Side-chain replacements in a nanobody against a gluconate 2-dehydrogenase subunit 3 family protein

The starting design is a 126-residue nanobody (VHH), modelled against a bacterial protein of the gluconate 2-dehydrogenase subunit 3 family, which it meets almost entirely through CDR3. All structures and outcomes here come from computational prediction, and none has been checked by experiment.

Target sequence: MTESEMQKALDAALSRRRFLAGVALHGGALVAMQLPRTVRAAMTQSTPQVFTALEWRSIEAVTFRILPSQDGAGAREAQCINFIDKALAHEEAAMLPIYRAGIPALKAVATARHGKDFPELEGGQQDALLVSLQDGVAEGWSEADLPSSDFFETLRIHTLIGFLADPSYGGNRDYVGWKWVGYPGPRHSEGGYSPAQMIGKAPIHPIWKGR

Starting nanobody: AVQLQASGGGFVQPGGSLRLSCAASGFTFSSFYMGWFRQAPGKEREFVSAISNSGGSTYYADSVKGRFTISRDNSKNTVYLQMNSLRAEDTATYYCARRLSNFHFFGGSMEFYSVWGQGTQVTVSS

Co-folded model of the target and the binder:
């Protein structure tokens, strides 16, 4: 994937208001996925590496609000929760403390507001709670211990990476993210990254010419 | 409180050099990538450079490659930007920022940076 393609996908996906209000971000035509047994098999192969079952469920619910399903494409279909769990064991290990502090704080705020843990809230309640975290105004959240905006932004960024990164990192299941943004997949002369990106020297390569 | 304080700006003639510093506090500095951005009057803030948590990988905008060098000293919780061969178009307020992801694929995007320092002014003029 060229940096120009990634920049377009990034711009389309980073409108936090549109994500939180349920507005779909479109870089092209939506791809309807047929996901019978392949999706079920992928989910049974997704053994957690750092999350407990409760933590997984809580963070998964957040990813569904950040990047909701639109015609079979979203954080659910991409399995962004699996990316996050695997990345926290490896590439994103430095961010694990944000999750360890933020997950109990999220539960406390959800329980105080609605008497239920975050995954059990209605979608509108989930959205309102997440907006308050993004804005740093959630009652019952200790901003001095962990800025709630750091928790929200980490989840938004990790959800986005999980949707768009190579499936070998555990997300972008069945290439749903790449199909959404119109990325045609690796080619012999173009690879998954531009040749210049592979040597760390080039600007964004305009593979999207004419789109 | 998480804080970043950029310093070292000033007035310099074209072709001159400056070294910017950014002191960090309130977080585990050695765990995060750090970046430098700049904003010229009337323009949007743009990426200048980024450095990995260990300092082993560095990234530069094309406009500054070969002239600017990013570095860090994790024992002092400080990131630096050595700016050589300065040009009038380098005139801007320079900001340091903490990056929230170690996935460098999106390294130039402001959306991956969460904490921003106060800027330091660099003015290149004869």
């Amino acid at each position: 994937m060229t940096e120009s393609e990634m920049q377009k996908a990034l711009d389309a996906a980073l409108s936090r208001r549109r994500f939180l209000a349920g507005v779909a971000l479109h870089g092209g035509a939506l791809v309807a996925m047929q996901l019978p047994r392949t999706v079920r098999a992928a989910m049974t192969q997704s053994t957690p590496q750092v999350f407990t079952a409760l933590e997984w469920r809580s963070i998964e619910a957040v990813t569904f609000r950040i990047l909701p399903s639109q015609d079979g494409a979203g954080a659910r279909e991409a399995q962004c929760i699996n990316f996050i769990d695997k990345a926290l064991a490896h590439e994103e290990a430095a961010m694990l403390p944000i999750y360890r502090a933020g997950i109990p704080a999220l539960k406390a705020v959800a329980t105080a507001r609605h008497g239920k843990d975050f995954p059990e809230l209605e979608g509108g309640q989930q959205d309102a709670l997440l907006v308050s975290l993004q804005d740093g105004v959630a009652e019952g959240w200790s901003e001095a211990d962990l800025p709630s905006s750091d928790f929200f932004e980490t989840l938004r960024i990790h959800t986005l990476i999980g949707f768009l990164a190579d499936p070998s990192y555990g997300g972008n299941r069945d290439y749903v993210g790449w199909k959404w943004v119109g990325y045609p997949g690796p080619r012999h002369s173009e690879g998954g990254y531009s040749p210049a990106q592979m040597i760390g020297k080039a600007p964004i390569h305009p593979i999207w010419k004419g789109r | 409180a998480v804080q970043l304080q950029a310093s070292g700006g000033g007035f310099v003639q074209p072709g001159g050099s400056l070294r910017l510093s950014c002191a960090a506090s309130g977080f585990t500095f050695s765990s995060f990538y750090m970046g430098w951005f700049r904003q010229a009057p009337g323009k949007e803030r743009e990426f200048v450079s980024a450095i990995s948590n260990s300092g082993g990988s560095t990234y530069y905008a094309d406009s500054v490659k070969g002239r600017f060098t990013i570095s860090r000293d994790n024992s002092k919780n400080t990131v630096y930007l050595q700016m050589n061969s300065l040009r009038a178009e380098d005139t801007a307020t320079y900001y340091c920022a903490r990056r929230l992801s170690n996935f460098h694929f999106f390294g130039g995007s402001m959306e991956f940076y969460s904490v921003w320092g106060q800027g330091t002014q660099v003015t290149v003029s004869s």

Numbering runs sequentially along each chain and follows no antibody scheme. The binder's Ser101 hydrogen bonds to Glu92 in a target loop, and its neighbours Asn102 and Phe103 make backbone hydrogen bonds with the same glutamate. Binder Leu100, Phe103, Phe106 and Phe112 gather around Ile157 and Ile161 on a target helix, while binder Phe105 rests on target Tyr169. Binder Arg98 forms a salt bridge with target Asp150, and binder Glu111 has a backbone hydrogen bond with target Arg156. From CDR1, Phe32 lies against target Met95.

Each design below is made from, and compared with, the best one so far, which I call the template. At first that is the starting nanobody.

1. R99I and S101R are made together. In the template, Arg99 has no consistent partner on the target, and Ser101 hydrogen bonds to target Glu92. This design is a far poorer predicted binder, and the model cannot place it reliably. Arginine near a glutamate looks attractive on charge alone, but it may be too long for a spot where serine fits. Losing Arg99 could also alter the loop, and the two effects cannot be separated.

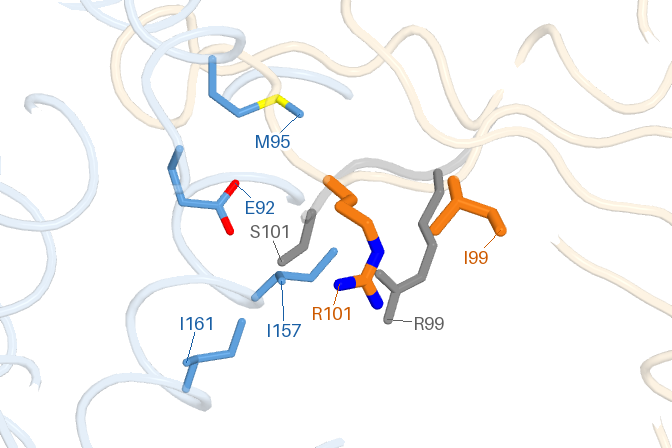
S101R and R99I laid onto the template's pose near target Glu92, Met95, Ile157 and Ile161, with old side chains in gray, new ones in orange and target residues in blue. Each close-up shows one of several predicted models, with close polar atoms joined by dashes; the description keeps to bonds found in a majority of the models.

2. F112Y adds a hydroxyl to a ring that lies against target Leu10, Ile157 and Ile161. The result is expected to be a weaker binder. Its pose is too uncertain to give contacts, but those aliphatic side chains offer a hydroxyl no hydrogen-bond partner, so burying it there is probably costly.

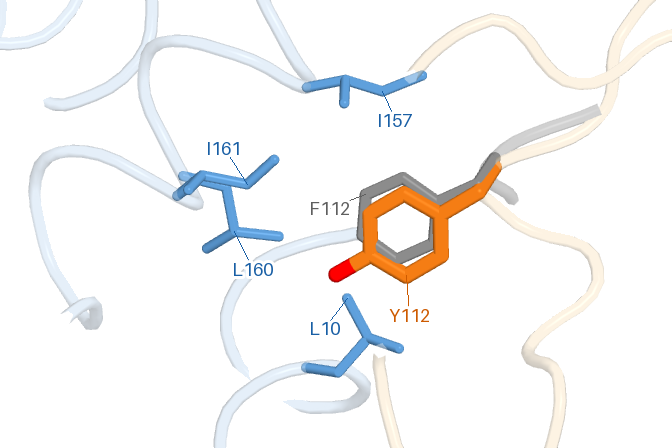
F112Y laid onto the template's pose, with target Leu10, Ile157, Leu160 and Ile161.

3. F103R replaces a ring that sits among target Phe83, Glu91, Glu92, Ile161 and Tyr169. A much weaker binder is expected, and no dependable pose emerges. The nearby glutamates apparently cannot make up for putting a flexible, charged chain against the aromatic and aliphatic part of this site.

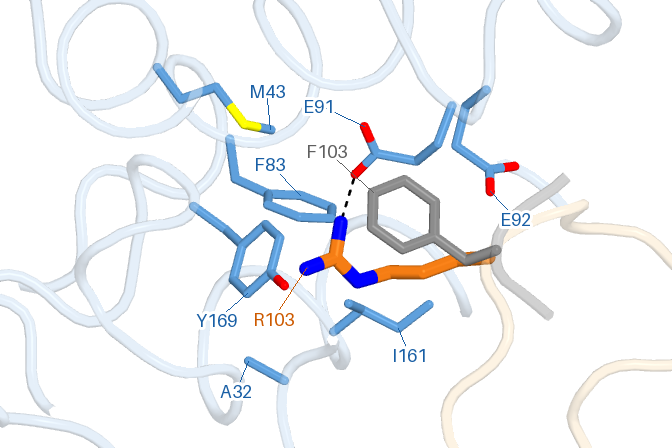
F103R among target residues including Phe83, Glu91, Glu92, Ile161 and Tyr169.

4. S101M and F105M put methionine in place of both the serine bonded to target Glu92 and the ring resting on target Tyr169. The pair gives a poorer predicted binder, with its placement unresolved. Methionine cannot stand in for serine's hydroxyl, which is a plausible cause, though either replacement could be responsible.

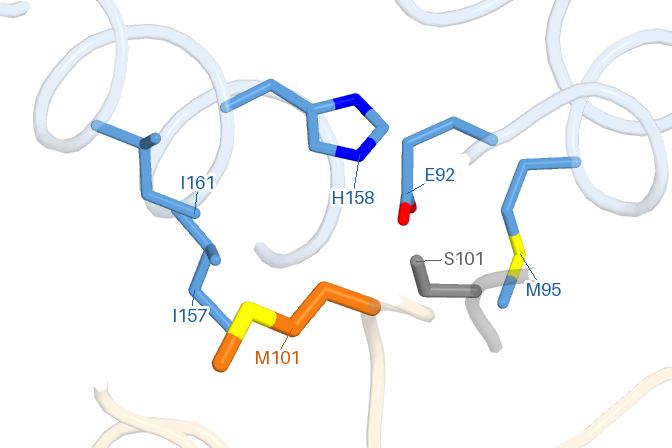
S101M with target Glu92, Met95, Ile157, His158 and Ile161.

5. N102D turns an amide into a carboxylate at a residue that has a backbone hydrogen bond with target Glu92. Despite the nearly identical shape, this is a far poorer predicted binder. There is no trustworthy pose to inspect, but repulsion from target Glu91 and Glu92 is a reasonable inference.

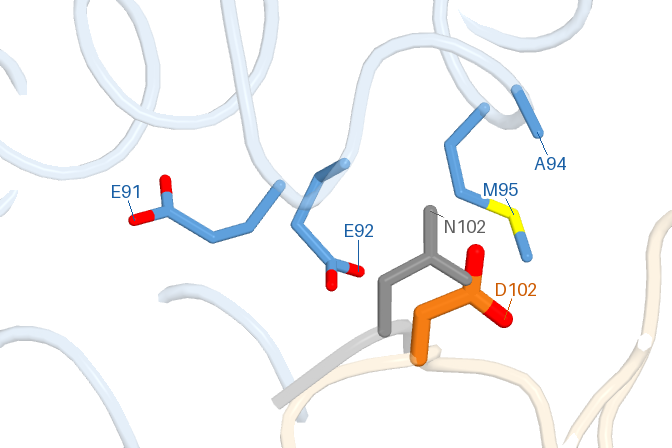
N102D beside target Glu91, Glu92, Ala94 and Met95.

6. N102L gives the same position, with its backbone bond to target Glu92, a nonpolar side chain of similar size. The design is expected to be a weaker binder, and its contacts cannot be assigned with confidence. Since leucine is uncharged, repulsion cannot be the whole story here. Asparagine may also support the local shape of the loop.

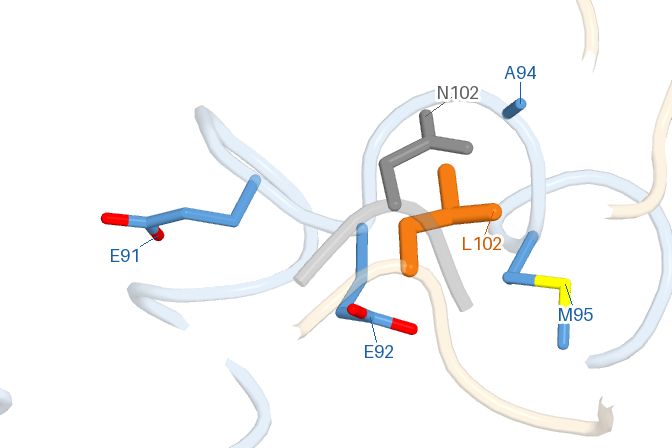
N102L beside target Glu91, Glu92, Ala94 and Met95.

7. F103V puts a small, branched hydrophobe in place of the ring that reaches target Phe83, Ile161 and Tyr169. This makes a poorer predicted binder, for which the model settles on no clear arrangement. Valine is probably too short to span the surface that phenylalanine covers.

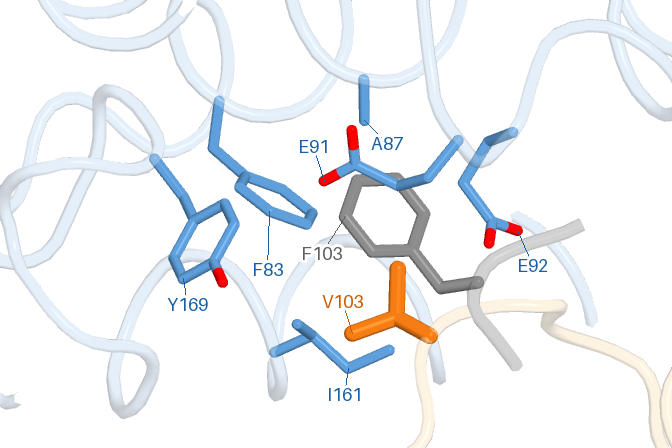
F103V with target Phe83, Ala87, Glu91, Glu92, Ile161 and Tyr169.

8. F105G and S109T come together. Phe105 rests on target Tyr169, while Ser109 only grazes target Gln7 and Leu10. The design is a better predicted binder and becomes the template, carrying both replacements forward. In a shifted pose, Gly105 lightly brushes target Val31 and Thr109 does the same to target Val23. Elsewhere, binder His104 now lies against target Glu91 and hydrogen bonds to it, and binder Glu111 meets target Phe19. Removing the ring may let the loop settle differently, but neither replacement is tested alone, so the credit belongs to the pair.

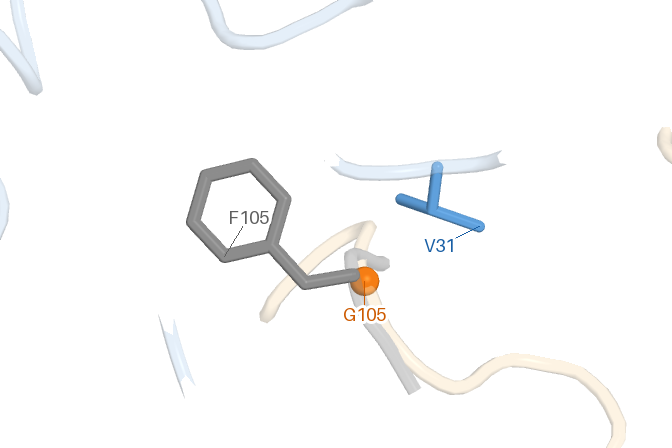
F105G near target Val31, with the previous binder laid onto the new pose.

9. F106H changes a ring that, in the new template, contacts target Gly28, Ile161 and Leu164. It is expected to be a much weaker binder. The pose moves, His106 finds no lasting contact, and binder His104 loses both its hydrogen bond and its packing with target Glu91. A smaller, polar ring seems ill suited to this hydrophobic patch, and its release may unseat the neighbouring part of the loop.

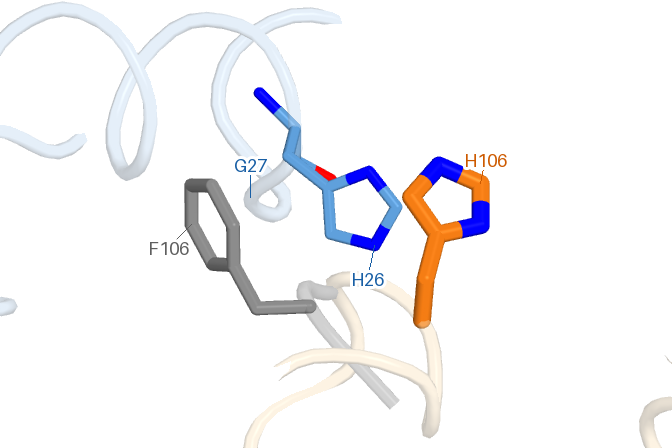
F106H near target His26 and Gly27, with the template laid onto the variant's pose.

10. N102F places an aromatic ring on the asparagine position whose backbone bonds to target Glu92. The outcome is a poorer predicted binder. Phe102 keeps that bond and even adds packing against target Ala94 and Met95, so the contacts do not explain the decline. As with aspartate and leucine, the loop may simply be better served by asparagine.

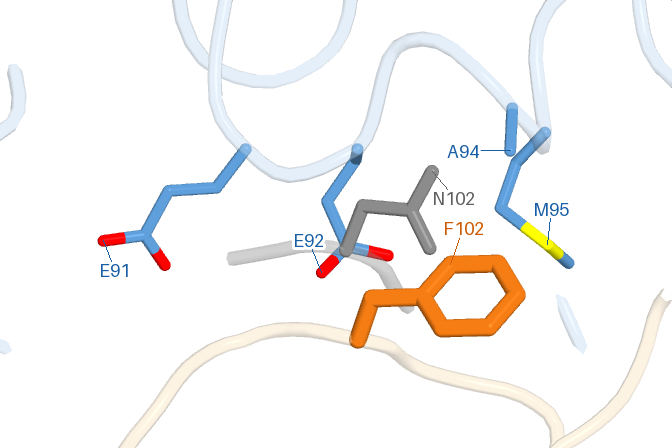
N102F with target Glu91, Glu92, Ala94 and Met95.

11. F103V returns on the current template, where Phe103 touches target Phe83, Ile161, Ala165 and Tyr169 and keeps its backbone bond with Glu92. This time the design is a far poorer predicted binder, again without a credible pose. The shifted loop appears to depend on the ring at least as much as the original does.

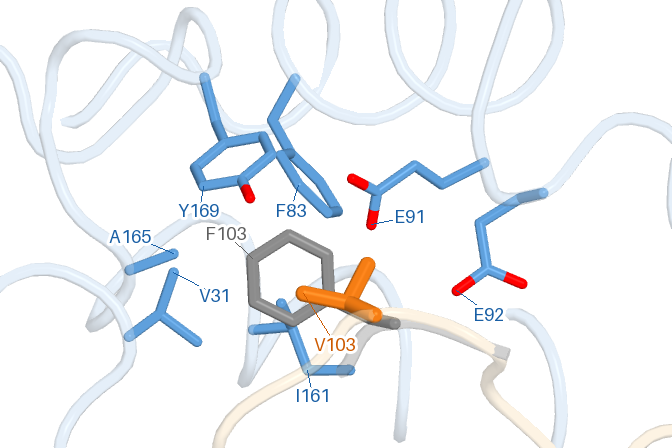
F103V with target Val31, Phe83, Glu91, Glu92, Ile161, Ala165 and Tyr169.

12. G108F adds a large side chain where glycine makes no regular contact with the target. A weaker binder is expected. Phe108 does reach target His26, but binder His104 gives up its hydrogen bond and packing with target Glu91. The new contact seems to be worth less than those lost, and the loop may also miss glycine's flexibility.

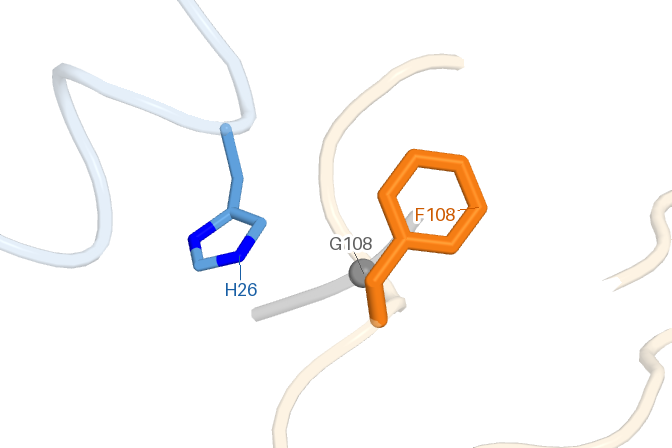
G108F next to target His26.

13. F103K brings lysine into the site lined by target Phe83, Ile161, Ala165 and Tyr169, in place of the ring that contacts them. This is a much poorer predicted binder, and where it sits is uncertain. As with arginine, a positive charge looks like no substitute for a broad nonpolar face.

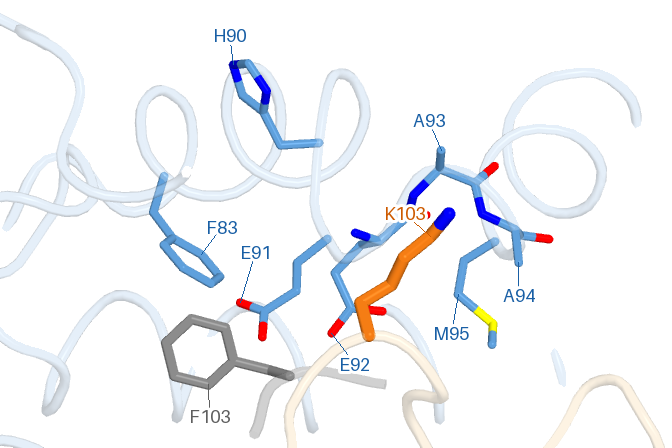
F103K laid onto the template's pose, with target Phe83 and the stretch from His90 to Met95.

14. F103L is a more conservative replacement of the same ring, offering target Phe83, Ile161, Ala165 and Tyr169 a fairly large hydrophobe. Even so, the design is expected to be a far weaker binder and has no well-defined pose. Taken with valine, arginine and lysine, this suggests that the site needs phenylalanine's size and flat aromatic shape as well as its hydrophobicity.

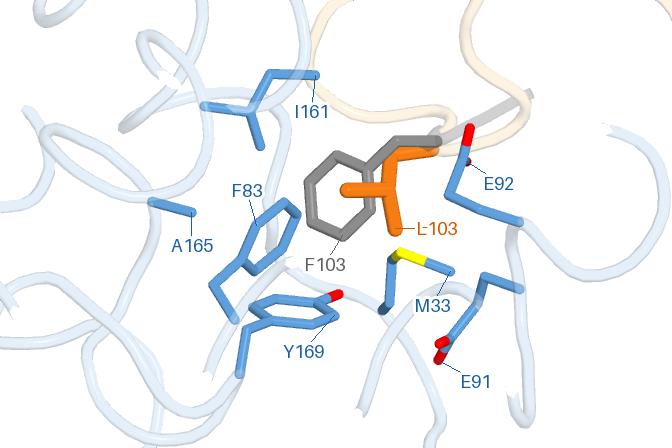
F103L with target Met33, Phe83, Glu91, Glu92, Ile161, Ala165 and Tyr169.

15. G105A adds a methyl group to the glycine that brushes target Val31. This gives a better predicted binder, which becomes the template with Ala105 and Thr109. Ala105 makes only glancing contact with target Leu30 and Val31, but the pose adjusts and binder His104 gains packing against target Met33. Alanine may steady the backbone while staying small enough for this arrangement of the loop.

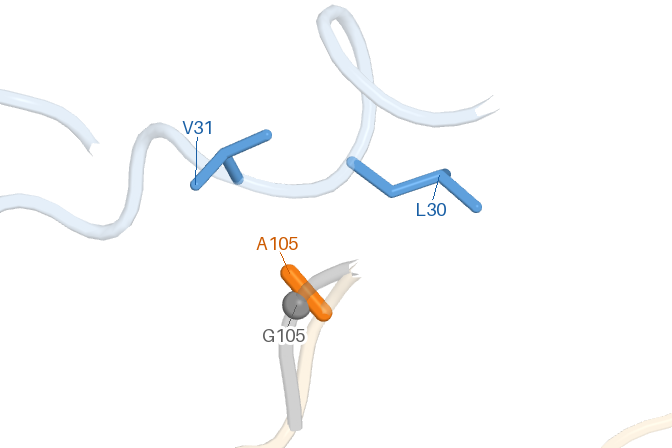
G105A beside target Leu30 and Val31.

16. H104P replaces a histidine that lies against target Met33, Glu91 and Tyr169, hydrogen bonds to Glu91 and Tyr169, and also has a backbone bond with Glu91. The design is a poorer predicted binder. Pro104 retains only packing with target Glu91, and as the pose changes, binder Phe32 leaves target Ile98. Proline has neither a backbone NH nor a polar side chain, which likely accounts for the missing bonds.

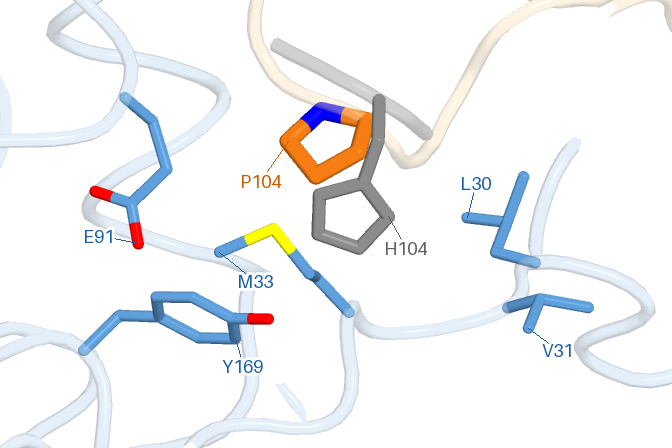
H104P with target Leu30, Val31, Met33, Glu91 and Tyr169.

17. G107V puts a branched side chain on a glycine with no persistent target contact. It is expected to be a stronger binder, and the replacement is kept. Val107 has no stable partner on the target either, the pose shifts, and binder His104 loses its contact with target Met33. These contacts do not account for the gain, although a less flexible loop is one possibility.

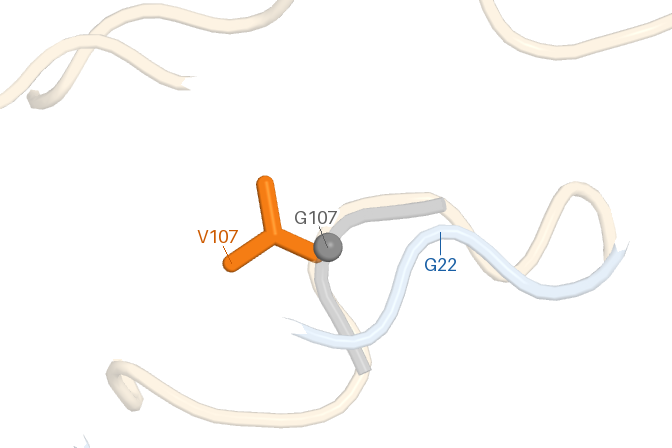
G107V near target Gly22, with the previous binder laid onto the new pose.

The best of the series is design 17, which differs from the start by F105A, G107V and S109T. It is a far better predicted binder than the starting nanobody, and its interface is modelled with confidence.

Final sequence: AVQLQASGGGFVQPGGSLRLSCAASGFTFSSFYMGWFRQAPGKEREFVSAISNSGGSTYYADSVKGRFTISRDNSKNTVYLQMNSLRAEDTATYYCARRLSNFHAFVGTMEFYSVWGQGTQVTVSS

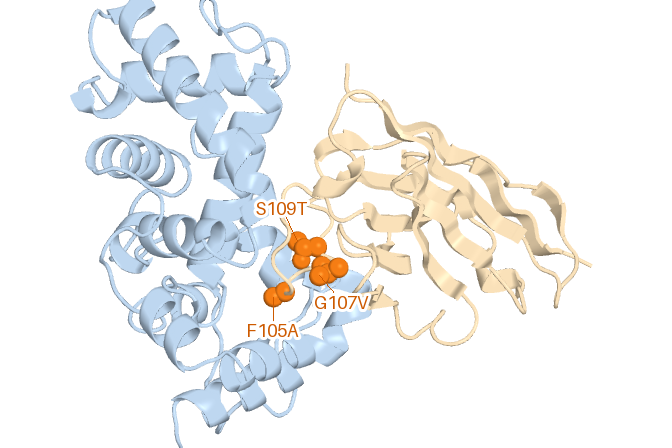
The whole final complex, with the target in pale blue, the binder in pale orange and the side chains that differ from the start as orange spheres.

For this target, the predictions favor a CDR3 that sets phenylalanine rings around target Ile161. In the final design, binder Phe103 also reaches target Phe83, Ala165 and Tyr169, binder Phe106 covers target Val23, Leu164 and Ala165, and binder Phe112 meets target Ile157 and Leu160. Aliphatic or positively charged side chains at 103 fare worse, as do more polar rings at 106 and 112.

Next to that patch, the predictions favor polar residues facing target Glu91 and Glu92: the binder's Ser101, Asn102 and His104, though the serine is only ever changed alongside another residue. Avoid an acid at 102 in particular, along with hydrophobes there and proline at 104. Binder Phe32 and Leu100 on target Met95, the salt bridge from binder Arg98 to target Asp150 and the backbone bond between binder Glu111 and target Arg156 complete the modelled interface, but none is tested by replacement.

The predicted gains come from binder positions that hardly touch the target: a small alanine at 105, valine at 107 and possibly threonine at 109, while glycine is preferred to phenylalanine at 108. These residues probably matter through the way they shape the loop. Adding a ring at 102 or 108 creates new contacts yet gives a poorer predicted binder, so the predictions favor keeping the central rings and hydrogen bonds and making modest replacements around them.